Designing a minibinder against a Fur family regulator from Planctomycetia

The binder covers a mostly helical surface of its target, a Fur family transcriptional regulator from Planctomycetia, and extends onto neighboring strands and loops. The surface mixes aromatic side chains with charged and polar ones. All structures and binding outcomes here are computational estimates, and none has been measured.

Target sequence: MNDVNPAVIKDLLRQSGLRATPARIATLSLMSHSSKPLSHSEVAVELQSLGVDKATVYRNLNDLVSVNLLRRAELGDHVWRFEFVHTGGQECSPHPHFVCIDCGTVSCIHENYVQDARLILDNDIGTVTEVLFRGHCNNC

Starting binder, 68 residues: LYHNMSKKERERKKRVFRYYAYLGATEKEIRQALILLDPEIAKYSDKEYDEFFTELIRDVMDDDYGNQ

Changes always refer to the binder. Each variant is built on, and compared with, the best design so far.

The variant p.Gly24Ser + p.Ile57Met + p.Tyr65Phe underperforms the starting design in silico, and its placement is uncertain. In the starting design, loop residue Gly24 grazes target Arg59, while Ile57 in helix 4 rests against target His40, Lys54 and Tyr58. Tyr65, further along that helix, lies against target Arg72, Trp80 and Phe82 and hydrogen-bonds to target Asn62. Phenylalanine lacks the hydroxyl, which may cost that bond, although the other changes could also matter.

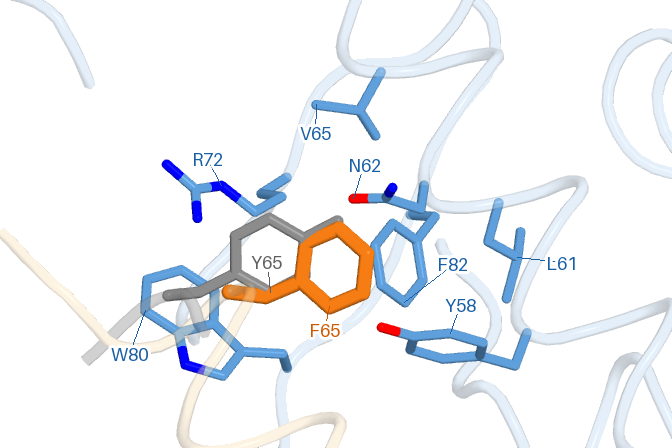
Close-up of p.Tyr65Phe near target Asn62, Arg72, Trp80 and Phe82, with the old side chain gray, the new one orange and target residues blue. Dashes in these pictures mark polar contacts in a single prediction; a bond that most other predictions lack is treated as absent in the text.

With p.Ala21Val + p.Arg58Lys, predicted binding is improved, and both changes are kept. Val21 in helix 1 retains alanine's contact with target Tyr58 and its backbone hydrogen bond to target Arg59, and its larger hydrophobic side chain may fit the ring better. Lys58 in helix 4 gives up arginine's faint contact with target His78 and Val79. Elsewhere, binder Asn67 reaches target Trp80, while binder Met61 loses target Leu61 and binder Asp64 loses its hydrogen bond to target Tyr58.

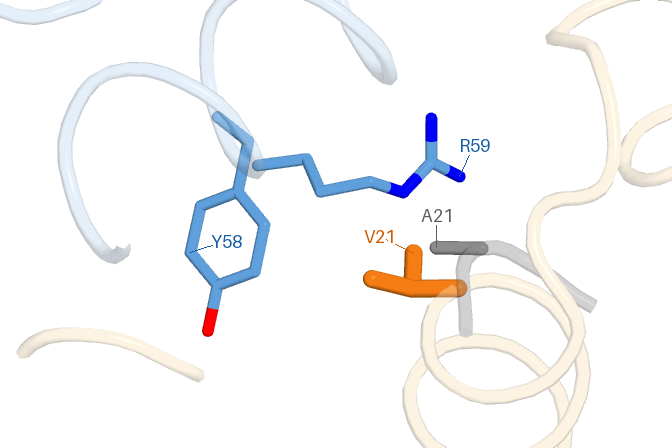
Close-up of p.Ala21Val with target Tyr58 and Arg59.

The pair p.Glu27Met + p.Met61Pro is predicted to destabilize the complex greatly, leaving no reliable binding mode. Glu27 in helix 2 hydrogen-bonds with target Asp53 and Lys54 through backbone atoms, despite sharing the charge of Asp53. Met61 lies against target His40, Tyr58 and Phe82. Proline probably sacrifices that packing and distorts helix 4, masking any benefit from removing the charge repulsion.

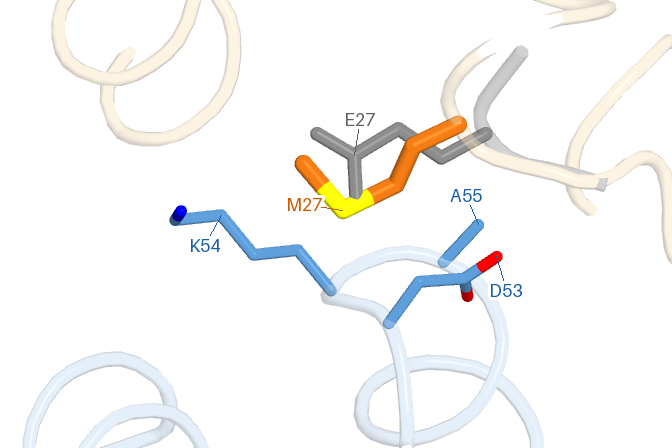
Close-up of p.Glu27Met, laid onto the earlier design's pose, with target Asp53, Lys54 and Ala55.

A large predicted loss follows p.Val21Gln + p.Ala25Met, which cannot be placed with confidence. Val21 and loop residue Ala25 both make backbone hydrogen bonds to target Arg59. Longer side chains could crowd that close approach, and glutamine puts a polar group where valine meets target Tyr58.

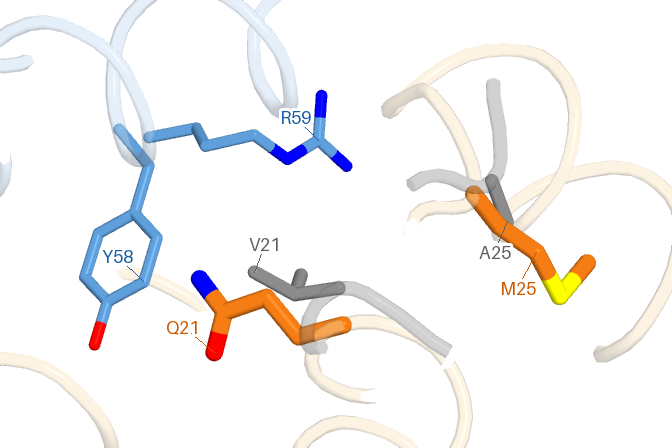
Close-up of p.Val21Gln + p.Ala25Met, laid onto the earlier design's pose, with target Tyr58 and Arg59.

The combination p.Glu27Tyr + p.Tyr65Ser + p.Asn67Asp is expected to reduce affinity sharply, and no trustworthy pose emerges. Serine is too small to cover target Arg72, Trp80 and Phe82 as Tyr65 does. Tyr27 also brings bulk beside target Asp53, and Asp67 puts a charge where asparagine meets target Trp80. Any of these could contribute.

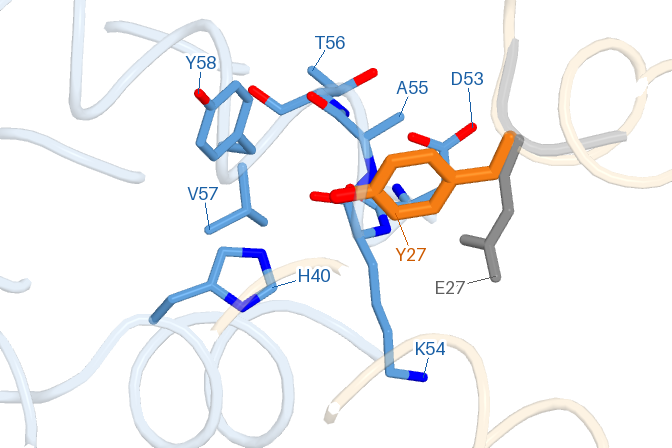
Close-up of p.Glu27Tyr, laid onto the earlier design's pose, with target residues including Asp53, Lys54 and Ala55.

The variant p.Gly24Pro + p.Ala42Lys outperforms the best design so far in silico and replaces it. Pro24 sits against target Arg59, which glycine only brushes, while position 42 in helix 3 has no lasting target contact before or after. Binder Val21 now also reaches target Ala55, and binder Tyr22 meets target Tyr58 and hydrogen-bonds to target Asn62. Proline may stiffen the loop and help seat helix 1, though its effect is not isolated.

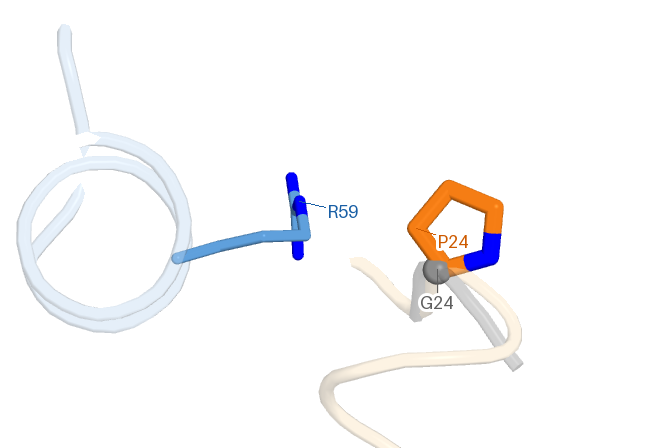
Close-up of p.Gly24Pro with target Arg59.

For p.Lys58Thr + p.Asn67Met, predicted binding is strongly reduced. Neither original residue holds a steady contact at this stage. Thr58 only skims target Lys54, and Met67, at the end of helix 4, makes no lasting contact. The contacts do not explain the loss, although threonine's low helix propensity may play a part.

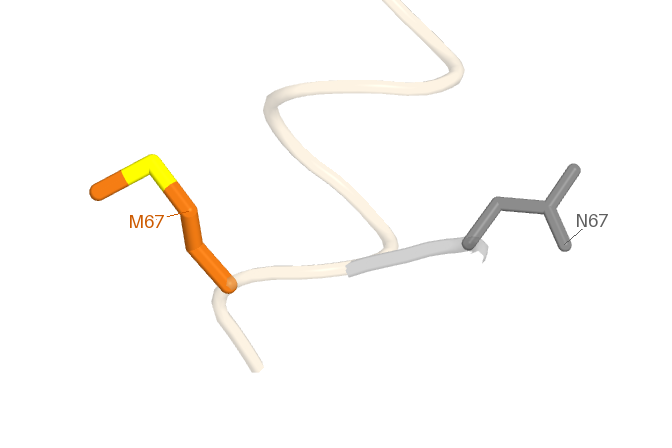
Close-up of p.Asn67Met, with the old binder laid onto the new pose and no target residue near enough to draw.

The pair p.Phe17Ile + p.Lys58Tyr underperforms by a wide margin in silico, with its binding mode unresolved. Phe17 in helix 1 lies against target Tyr58, and isoleucine may be unable to reproduce that ring-to-ring fit. Binder Lys58 has no regular contact to lose, but a bulky ring there could be hard to accommodate.

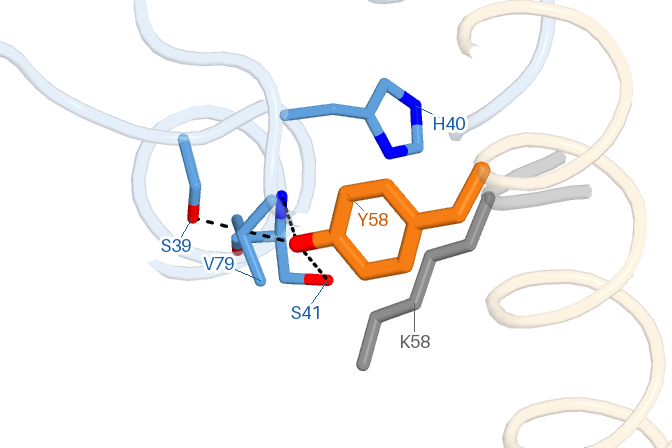
Close-up of p.Lys58Tyr with target Ser39, His40, Ser41 and Val79.

Introducing p.Phe17Leu + p.Ile30Val brings a large predicted loss and no dependable pose. Leucine is hydrophobic but lacks the flat face that Phe17 offers target Tyr58. Ile30 in helix 2 only just reaches target Ala55, so shortening it may matter more to the binder's own packing.

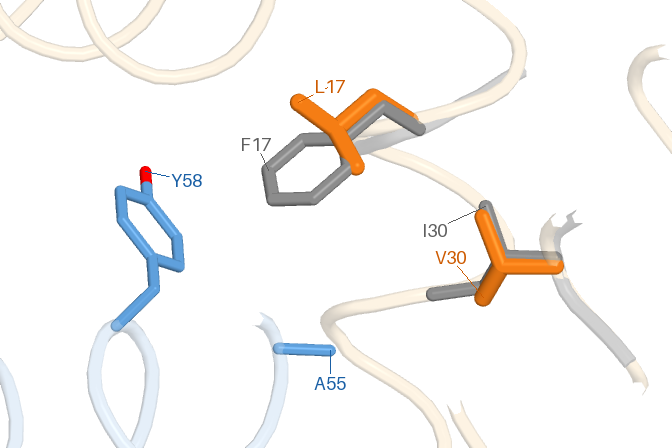
Close-up of p.Phe17Leu + p.Ile30Val, laid onto the earlier design's pose, with target Ala55 and Tyr58.

The combination p.Asp46Glu + p.Tyr49Phe + p.Gly66Ala is expected to enhance affinity and becomes the best design so far. All three changes are in helix 4. Positions 46 and 49 have no persistent target contact before or after, and Ala66, like glycine, just brushes target Trp80. Binder Lys58, however, gains a hydrogen bond to the backbone of target His78. Glutamate and alanine favor helices more than aspartate and glycine do, so the gain may come from a steadier helix.

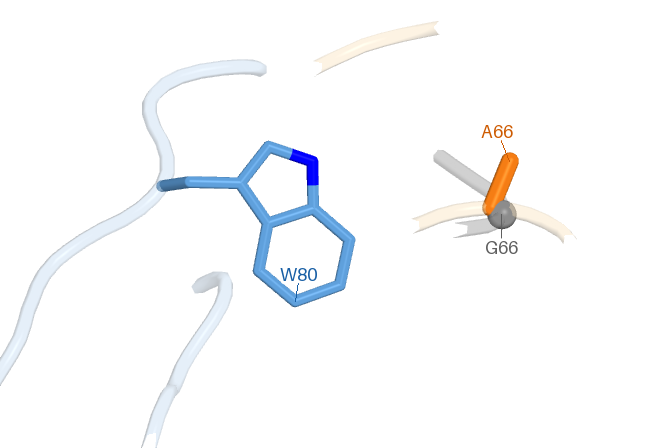
Close-up of p.Gly66Ala with target Trp80.

With p.Phe17Tyr + p.Ile30Ala + p.Asp64Gln, predicted binding falls steeply and the binder's position becomes uncertain. Tyr17 keeps a ring but adds a hydroxyl where phenylalanine meets target Tyr58. Ile30 and helix 4 residue Asp64 make only glancing contacts, with target Ala55 and Tyr58 respectively. The hydroxyl may fit poorly, or Ala30 may leave a cavity in the binder.

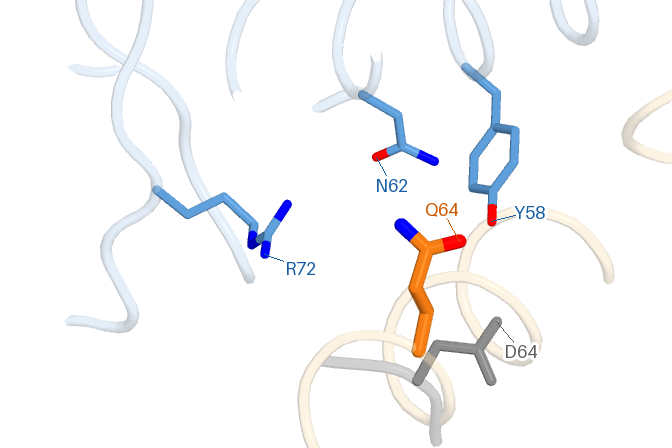
Close-up of p.Asp64Gln, laid onto the earlier design's pose, with target Tyr58, Asn62 and Arg72.

The variant p.Val21Pro + p.Thr26Val + p.Val60Trp is predicted to destabilize the complex severely and yields no credible placement. Val21 and helix 4 residue Val60 both touch target Tyr58, while loop residue Thr26 skirts target Asp53 and Ala55. Proline could bend helix 1 where its backbone binds target Arg59, and tryptophan may overfill valine's space.

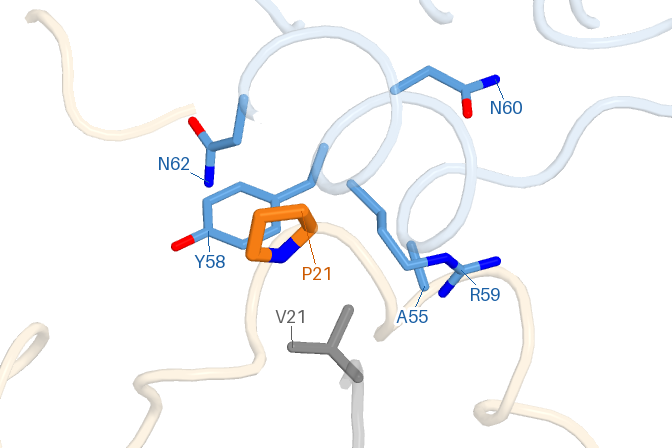
Close-up of p.Val21Pro, laid onto the earlier design's pose, with target Ala55, Tyr58, Arg59 and Asn62.

The pair p.Phe17Ile + p.Pro24Arg gives a large predicted loss, and its pose is unreliable. Isoleucine again removes the ring facing target Tyr58. Arginine replaces proline's contact with target Arg59 with a flexible side chain of the same charge as that residue, which may be repelled.

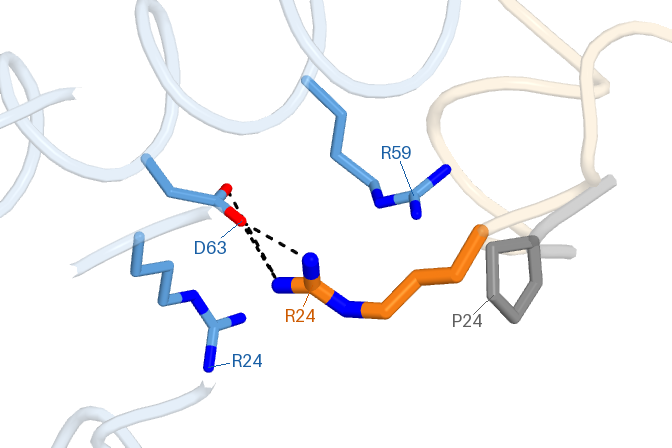
Close-up of p.Pro24Arg with the target's Arg24, Arg59 and Asp63.

Combining p.Ala25Gly + p.Glu27Val + p.Phe53His is expected to reduce affinity greatly, with no convincing binding mode. Glycine may loosen the loop where Ala25 bonds to target Arg59, and valine may disturb the hydrogen bonds Glu27 makes at target Asp53 and Lys54. In helix 4, histidine is a more polar partner than Phe53 for target Ala55 and Lys54.

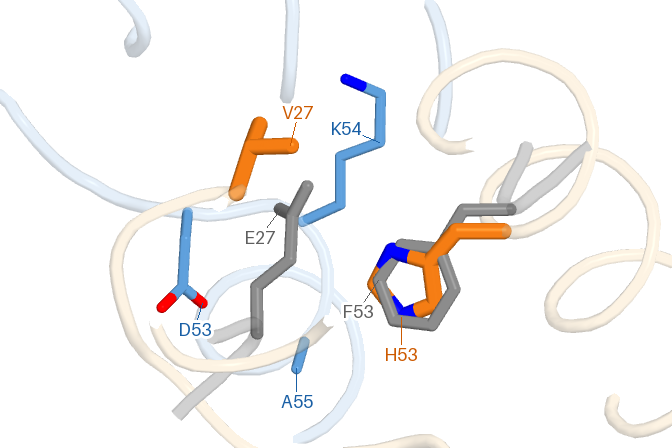
Close-up of p.Glu27Val + p.Phe53His, laid onto the earlier design's pose, with target Asp53, Lys54 and Ala55.

The variant p.Pro24Trp + p.Tyr65Gln underperforms heavily in silico. Trp24 still lies against target Arg59, and Gln65 keeps target Arg72 and Trp80 but loses Phe82 and the hydrogen bond to Asn62. Binder Tyr22 loses its hold on target Arg59 and Asn62, and binder Val21 leaves target Ala55. Binder Asp64 regains its hydrogen bond to target Tyr58, which apparently cannot offset a looser fit in both helices.

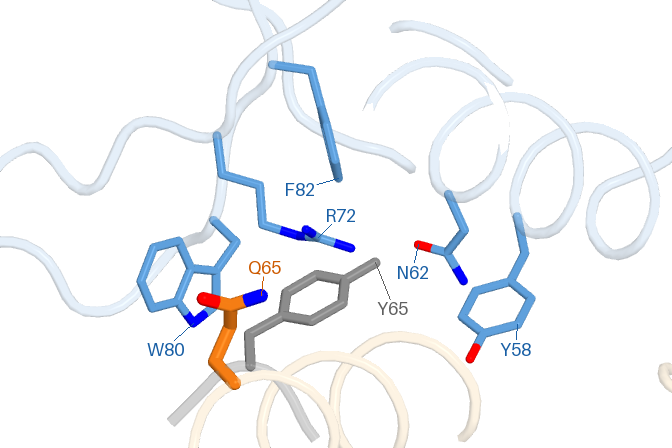
Close-up of p.Tyr65Gln with target Asn62, Arg72, Trp80 and Phe82.

For p.Arg15Gln + p.Val21Tyr + p.Pro24Gly, predicted binding is reduced. Position 15 in helix 1 has no stable target contact either way. Tyr21 keeps target Tyr58 and the backbone bond to Arg59, leaves Ala55, and adds packing against Arg59 and a hydrogen bond to Asn62. Binder Tyr22 loses those same two contacts, suggesting an exchange with little net benefit. Gly24 only grazes target Arg59, and although binder Met61 reaches target Trp80, binder Lys58 loses its bond to target His78.

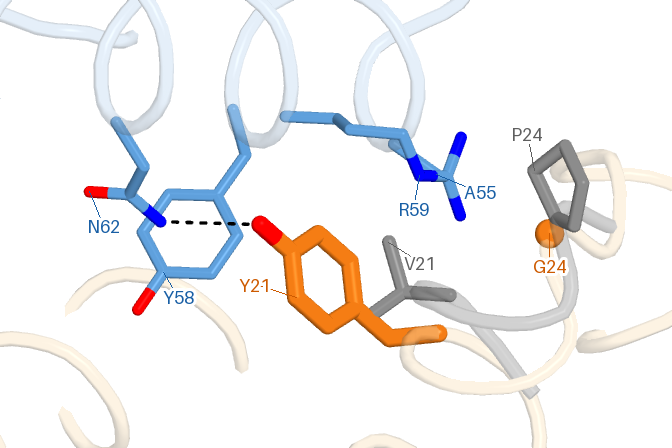
Close-up of p.Val21Tyr + p.Pro24Gly with target Ala55, Tyr58, Arg59 and Asn62.

The best design overall carries p.Ala21Val + p.Gly24Pro + p.Ala42Lys + p.Asp46Glu + p.Tyr49Phe + p.Arg58Lys + p.Gly66Ala. It far outperforms the starting design in silico, and its interface is predicted with confidence.

Final sequence: LYHNMSKKERERKKRVFRYYVYLPATEKEIRQALILLDPEIKKYSEKEFDEFFTELIKDVMDDDYANQ

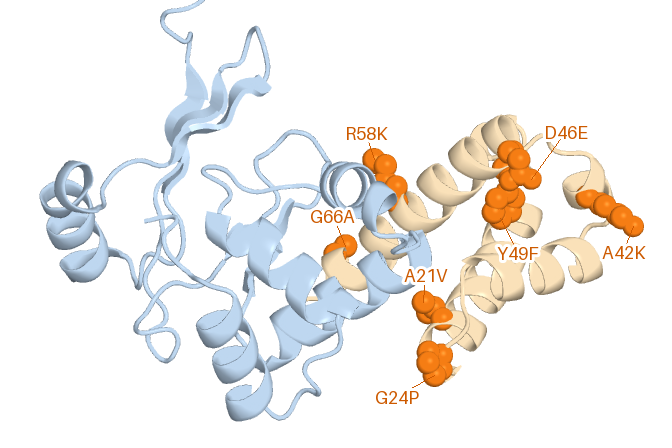
The whole final complex, with the target pale blue, the binder pale orange and side chains that differ from the start as orange spheres.

Because every variant combines changes, preferences at single positions remain inferences. The predictions favor surrounding target Tyr58 with binder Phe17, Val21, Tyr22, Ile57, Val60 and Met61, a largely hydrophobic set. They favor a rigid Pro24 against target Arg59, with backbone hydrogen bonds to it from binder positions 21 and 25. Tyrosines at binder positions 22 and 65 hydrogen-bond to target Asn62, and the ring of Tyr65 covers target Arg72, Trp80 and Phe82. Target Lys54 is held by binder Glu27, Phe53 and a salt bridge from Asp50, while binder Lys58 reaches the backbone of target His78.

The predictions also favor helix-forming residues along helix 4, even away from the interface. They argue against replacing binder Phe17, Glu27 or Tyr65, putting proline at helical positions 21 or 61, and placing long or bulky side chains at positions 21, 24, 25 or 60.